Designing a minibinder against a SUI1 domain protein

The target was a SUI1 domain-containing protein from a Halobacteriovoraceae bacterium, possibly just one domain of the full protein.

Target sequence: MPKINKKEEPNIIWSDEEGFDPKKNKQKKKKPNQQIIPAEITLEIKREKKGRGGKEVCVISAFPSGHDYFKDLTKKLKRLCGTGGTFKGDCIEIQGDQREKMQEFLKNLGFGVKFTGG

The site took in a lysine-rich helix, the neighbouring strands and loops, and a stretch near the N-terminus. The binder was a helical miniprotein of 93 residues, which at first could not be placed on the target with confidence.

Starting binder: QSIYERAYEEYGEEVFEEYARLFQPYMFEVEEAYDNGDVEGFNAAIDAIFDIGISERILEALFEESMDPDEYEDYERLVRRRERRYLRRRRNQ

Co-folded model of the target and the binder:
Amino acid sequence: MPKINKKEEPNIIWSDEEGFDPKKNKQKKKKPNQQIIPAEITLEIKREKKGRGGKEVCVISAFPSGHDYFKDLTKKLKRLCGTGGTFKGDCIEIQGDQREKMQEFLKNLGFGVKFTGG
Amino acid sequence: QSIYERAYEEYGEEVFEEYARLFQPYMFEVEEAYDNGDVEGFNAAIDAIFDIGISERILEALFEESMDPDEYEDYERLVRRRERRYLRRRRNQ
Repeated sequence: MPKINKKEEPNIIWSDEEGFDPKKNKQKKKKPNQQIIPAEITLEIKREKKGRGGKEVCVISAFPSGHDYFKDLTKKLKRLCGTGGTFKGDCIEIQGDQREKMQEFLKNLGFGVKFTGG
Repeated sequence: QSIYERAYEEYGEEVFEEYARLFQPYMFEVEEAYDNGDVEGFNAAIDAIFDIGISERILEALFEESMDPDEYEDYERLVRRRERRYLRRRRNQ
């Protein structure tokens, strides 16, 4: 049984496991003790057509920053829409024109939703 | 301009969007496996993305667009490490 530790073939399975630590990105879960109350928040959704080849992006904003709730919400919205997206801290970007689908989901969570721009 | 914009212009909207469509379901699996500590699932989903045969420029753009900024370095490191192993295995097949 040749060990991969011969340095010229660094396909060490153990190295992949040691470098893969999902607990690291959870170190901030305990910081906010605040609770988000959706009924108190009216989210704004606008559609933008960026100079990235004219690709459409929905931008969700008007929520308090500094809450992991909205990072988690970003993941839910991406899966709901079947598209890519990014949490930018003070806004959420979701690829494509997804306004109707997201409005229905967000209203079901209790948020107010307002379409702005086009 | 950006890597994304150059790839989009070089290959066109139809080709780029088709690869994006094939890419996205596996990227969801990558993200879920990462969140759950599922090393085998993470690596299998990354391999499946590579198996699509997406051109390097489009693939770089798709990964860049999909990564959250606060997790970017960790994902990039893990994905690049897996890429090296993937390419080595293909050469040995």

Nothing here rests on binding measurements; all structures and outcomes are predictions. Each step made one or more mutations in the best design so far.

Step 1. I'd call the binder's Tyr4 to Trp with Val39 to Glu a big winner for predicted binding. A well-defined complex appeared, with Trp4 in the first helix lying against the target's Lys50 and Lys55, and Glu39 in the third helix against its Phe20. A broad indole ring suits the long carbon stems of lysines, but the mutations came together, so neither could take the credit alone. Both were carried forward.

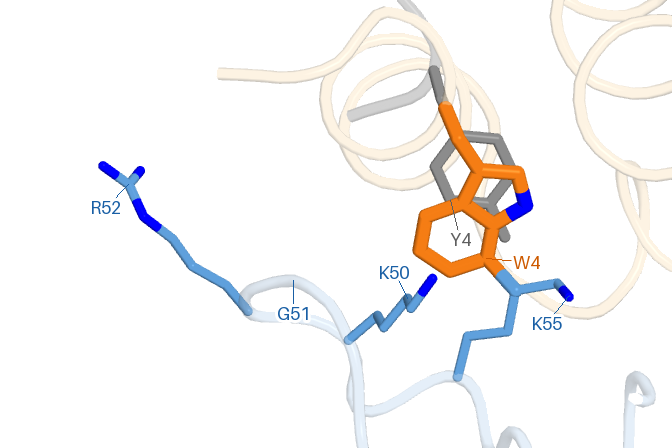
Tyr4 to Trp near the target's Lys50, Gly51, Arg52 and Lys55, with the old side chain gray, the new one orange and target residues blue. The close-ups each come from a single predicted structure, whose polar contacts are dashed; the text goes by what most predictions agree on, which may be fewer bonds.

Step 2. When it came to Glu39 to Leu, predicted binding got worse. Leucine might seem a natural partner for the target's Phe20, yet it found no lasting contact where glutamate had one. The binder shifted, its Glu5 leaving the target's Gly51 and its Glu65 leaving Gly85 and Gln95. Position 39 may have helped set the overall placement, and Glu39 stayed.

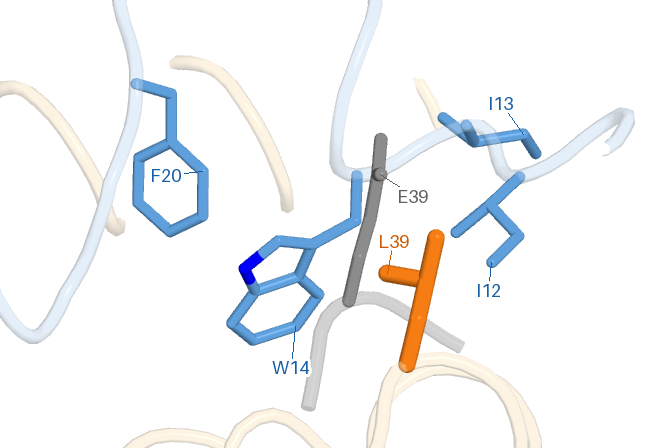
Glu39 to Leu, with the target's Ile12, Ile13, Trp14 and Phe20.

Step 3. Glu31 to Tyr was a heavy loss for predicted binding. From the binder's second helix, Glu31 had formed a salt bridge with the target's Lys78, and with tyrosine there the complex could no longer be modelled reliably. A bulky neutral ring was probably a poor substitute for an acid facing this positively charged helix.

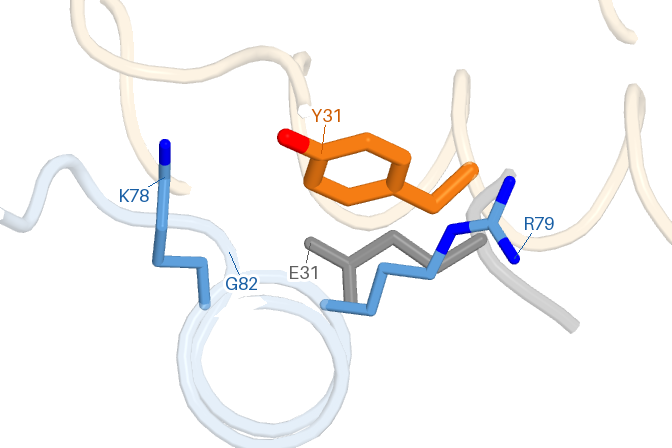
Glu31 to Tyr, with the target's Lys78, Arg79 and Gly82.

Step 4. If I had to sum up the prediction for Phe28 to Tyr in a word, it'd be worse. Phe28, also in the second helix, had nestled against the target's Lys78, Arg79 and Gly82. Tyrosine added hydrogen bonds to the backbone of Lys78 and Thr83 but gave up Gly82. Elsewhere, the binder's Glu17 paired with the target's Lys55, while Trp4 and Glu65 lost that lysine and Glu65 lost its backbone bond to Gly85. Making room for the hydroxyl apparently cost more than it returned.

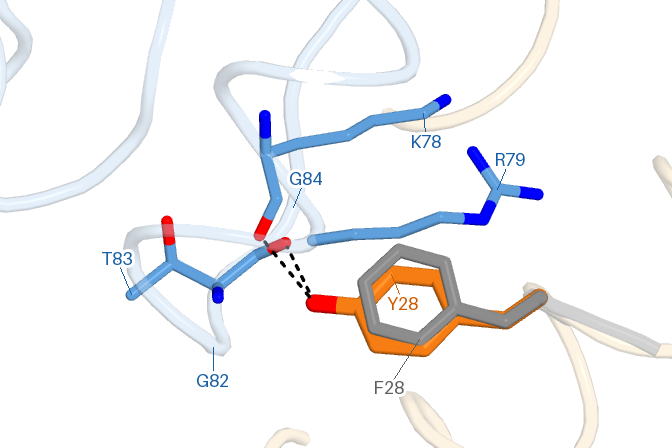
Phe28 to Tyr, with the target's Lys78, Arg79, Gly82, Thr83 and Gly84.

Step 5. Compared with the best design so far, Ser66 to Thr was predicted to bind less well. Both residues, in the fourth helix, made a hydrogen bond from their backbone to the target's Lys78. Despite new contacts for the binder's Glu31 and Glu65, its Asp68 came away from the target's Phe87 and its Pro69 from Lys88. The extra methyl group may have nudged the following loop out of place.

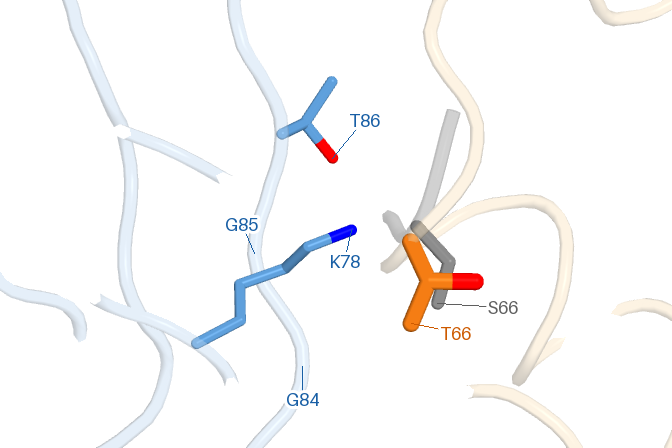
Ser66 to Thr, with the target's Lys78, Gly84, Gly85 and Thr86.

Step 6. I'd call Gln24 to Ser a big loser for predicted binding. Gln24 had reached from the second helix to rest on the target's Thr83 and hydrogen-bond to the backbone of Gly84. With serine, no dependable binding arrangement emerged. Serine is polar too, but was probably too short to span the gap.

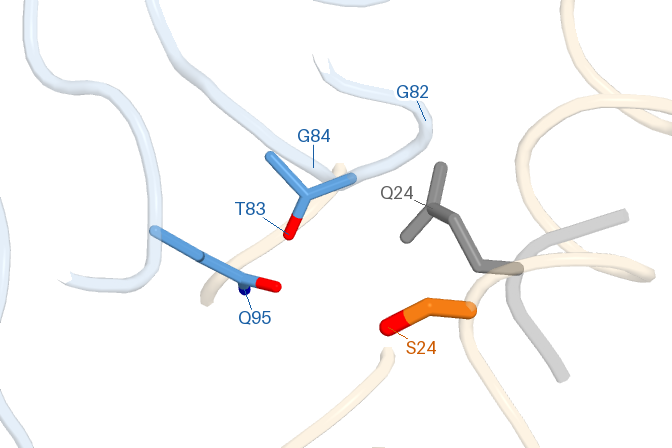
Gln24 to Ser, with the target's Gly82, Thr83, Gly84 and Gln95.

Step 7. With Glu32 to Val, predicted binding got far worse. This second-helix glutamate had only grazed the target's Arg79, yet the valine design had no convincing placement. So faint a contact hardly explained it, though losing a negative charge near the arginine may have mattered, as may valine's poor fit in helices.

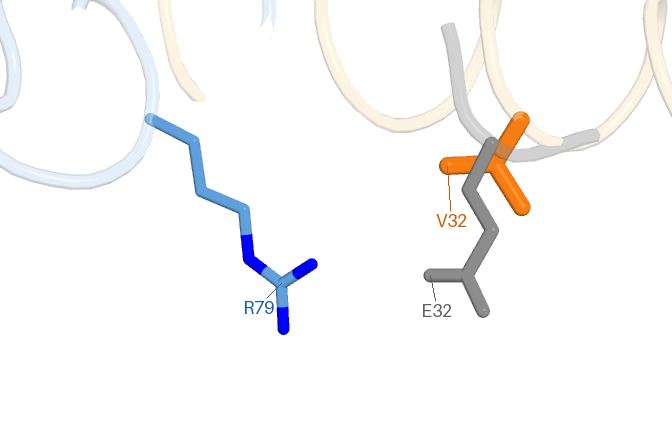
Glu32 to Val, with the target's Arg79.

Step 8. Glu65 to His was a loss for predicted binding. In the fourth helix, Glu65 had formed a salt bridge with the target's Lys55, bonded backbone to backbone with Gly85 and leaned on Gln95. Histidine kept Gln95 and hydrogen-bonded to it and to Thr86, but lost Lys55 and Gly85. The binder's Asp68 and Pro69 also let go of Phe87 and Lys88. New contacts elsewhere evidently did not compensate.

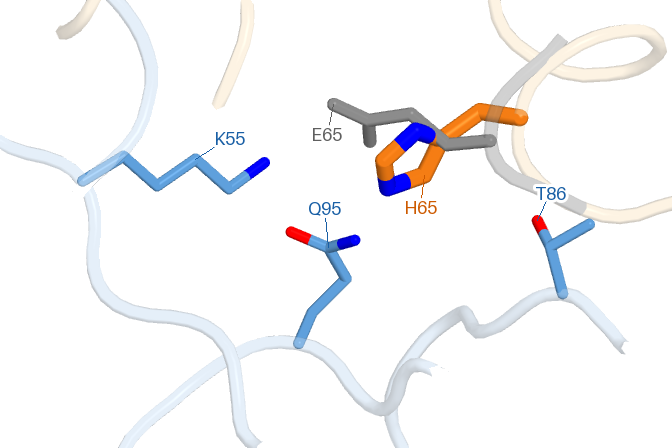
Glu65 to His, with the target's Lys55, Thr86 and Gln95.

Step 9. In a word, the forecast for Glu65 to Asp was worse. Aspartate kept the charge but paired with the target's Lys50 instead of Lys55. Like histidine, it traded the Gly85 bond for bonds to Thr86 and Gln95, and the binder's loop lost its packing against Phe87 and Lys88. Charge alone seemed insufficient without glutamate's reach.

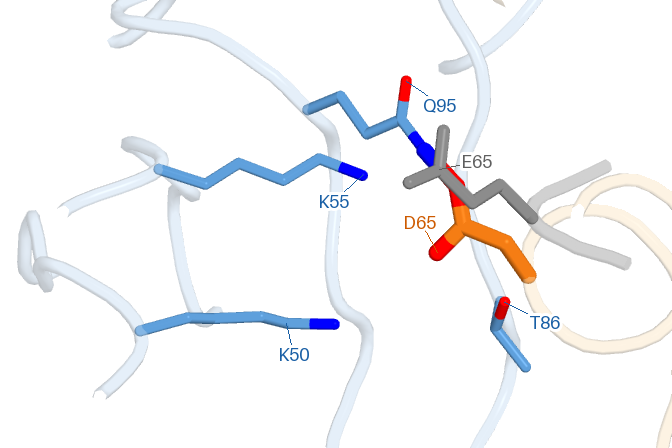
Glu65 to Asp, with the target's Lys50, Lys55, Thr86 and Gln95.

Step 10. Set against the best design so far, Glu65 to Pro also came out worse in the prediction. Proline has no charge and no backbone NH, and it retained only the contact with the target's Gln95, although the binder's Met67 gained a bond to Thr86. Histidine, aspartate and proline had each given up Lys55 and Gly85, suggesting that these were why glutamate suited the position.

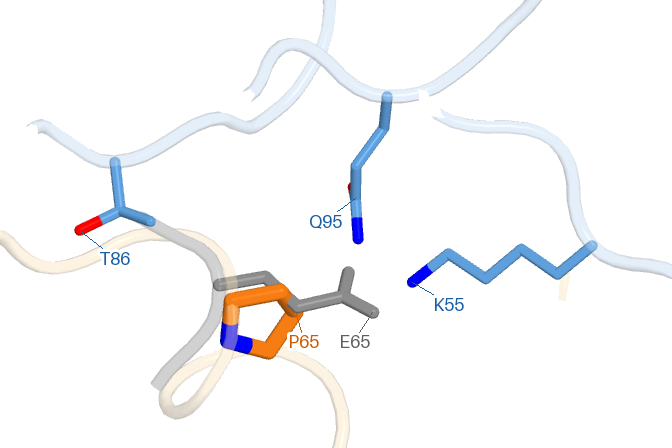
Glu65 to Pro, with the target's Lys55, Thr86 and Gln95.

Step 11. I'd call Glu32 to Asp a winner for predicted binding. The shorter acid turned a glancing contact with the target's Arg79 into a salt bridge, and the binder's Glu31 now paired with that arginine too. Its Glu17 gained a salt bridge with Lys55 and its Asp74 met Lys23, while Arg77 lost a bond to the backbone of the target's Gly19. Taken with the valine result, this suggested that position 32 wanted a well-placed negative charge. Asp32 was carried forward.

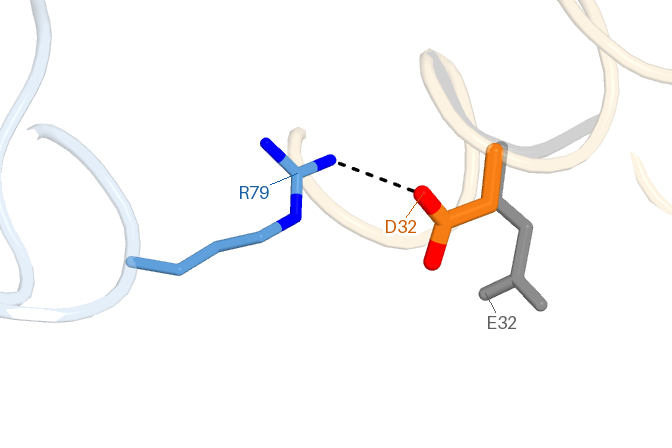
Glu32 to Asp, with the target's Arg79.

Step 12. When it came to the binder's Glu9 to Leu, expected binding got worse. A salt bridge from the first helix to the target's Arg52 dwindled to a light touch, as leucine had no charge to offer. The binder's Arg77 regained its bond to Gly19, but that apparently was not enough.

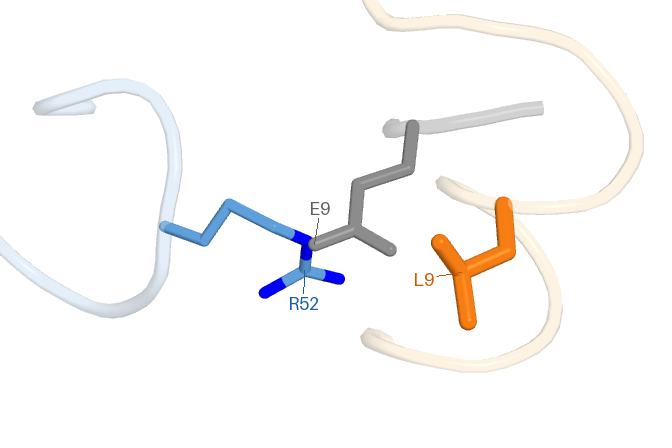
Glu9 to Leu, with the target's Arg52.

Step 13. Glu31 to Tyr together with Arg77 to Trp was a large loss for predicted binding. Glu31 had bridged to the target's Lys78 and Arg79, and Arg77, in the fifth helix, had lain against its Trp14. The double mutant could not be placed with any certainty. Tyr31 had done as much alone in step 3, so the effect of Trp77 remained unknown.

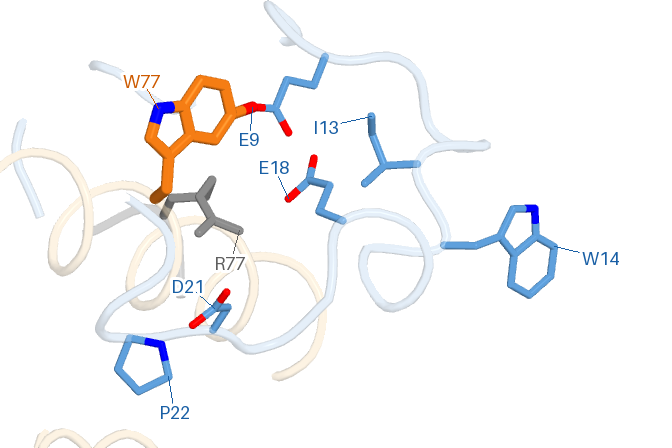
Arg77 to Trp, with the target's Glu9, Ile13, Trp14, Glu18, Asp21 and Pro22.

Step 14. If I had to sum up Trp4 to Tyr plus Phe28 to Tyr, the predicted verdict would be worse. The smaller ring at position 4 kept the target's Lys55 but not Lys50, and Tyr28 again exchanged Gly82 for hydrogen bonds to the target's backbone. The binder moved, and although Glu65 gained a hydrogen bond to Gln95, it lost Gly85, while Ser66 lost Lys78. Since Tyr28 had already been unfavorable alone, Tyr4's share was unclear.

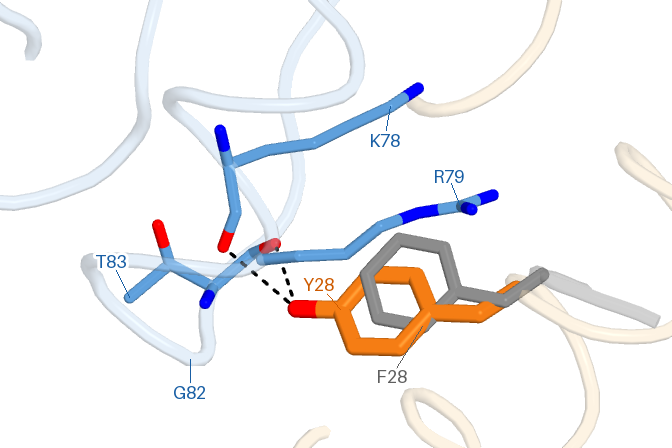
Phe28 to Tyr, with the target's Lys78, Arg79, Gly82 and Thr83.

Step 15. Compared with the best design so far, Met67 to Val was predicted to bind better. Both residues, in the loop after the fourth helix, merely brushed the target's Gly85 and Thr86. The binder shifted, and its Tyr8 left the target's Gly53. These contacts did not explain the gain, though a compact, branched residue may have steadied the loop. Val67 was carried forward.

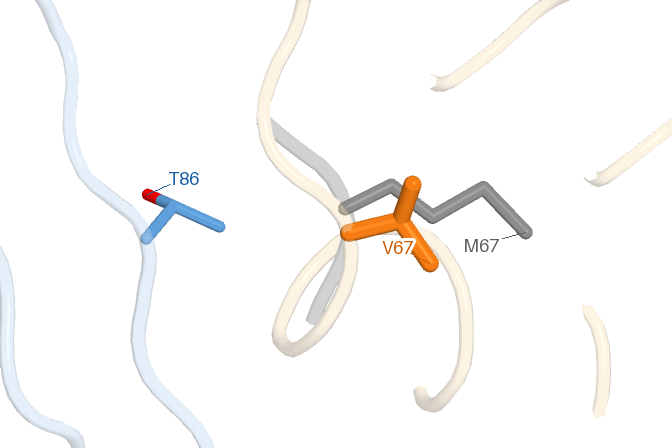
Met67 to Val, with the target's Thr86.

Step 16. I'd call Glu5 to Arg a major loser for predicted binding. Glu5, in the first helix, had sat against the target's Gly51, whereas arginine held no consistent contact and the binder changed position. With Lys50 and Arg52 flanking that glycine, charge repulsion was a plausible cause. Glu5 stayed.

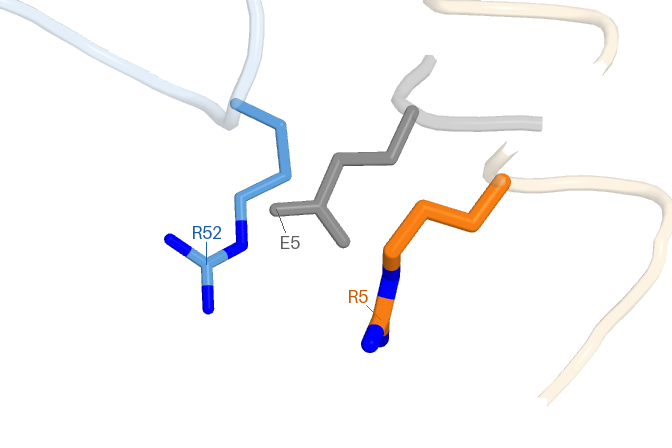
Glu5 to Arg near the target's Arg52, with the old binder laid onto the new pose.

The best design overall came from step 15 and carried Tyr4 to Trp, Glu32 to Asp, Val39 to Glu and Met67 to Val. It was predicted to bind far better than the start, with a confidently modelled interface.

Final binder: QSIWERAYEEYGEEVFEEYARLFQPYMFEVEDAYDNGDEEGFNAAIDAIFDIGISERILEALFEESVDPDEYEDYERLVRRRERRYLRRRRNQ

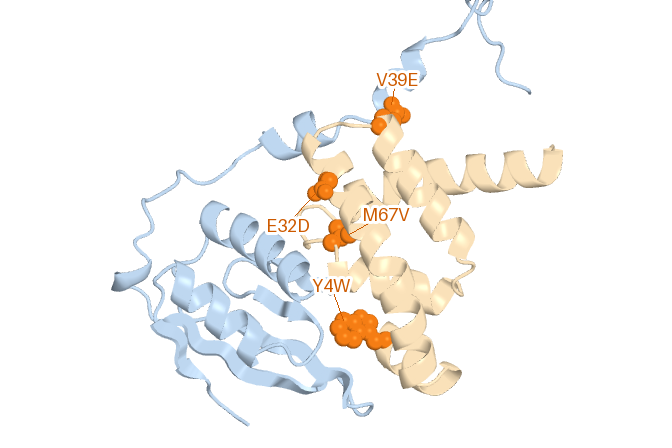
The final complex, with the target pale blue, the binder pale orange and side chains that differ from the start as orange spheres.

For this target, the predictions favored acids of the right length facing its positive charges: the binder's Glu31 and Asp32 at Lys78 and Arg79, Glu65 at Lys55, and Glu5 and Glu9 near the loop around Arg52. The binder's Asp35 met Lys75, and Asp68, Asp70 and Glu71 surrounded Lys71, though none of these was mutated.

They also favored a close fit along the target's Gly82 to Gly85, with a plain aromatic ring at binder position 28, a long amide at 24, a small serine at 66 and Glu65's backbone bond intact. Valine beat methionine at 67. Glu39 was preferred to leucine beside the target's Phe20, and Trp4 lay against Lys55, though its separate contribution was never isolated.

The changes to avoid, on these predictions, were neutralizing or reversing the tested acids, shortening Gln24 or Glu65, and enlarging Phe28 or Ser66. New hydrogen bonds did not help when they came at the expense of established contacts.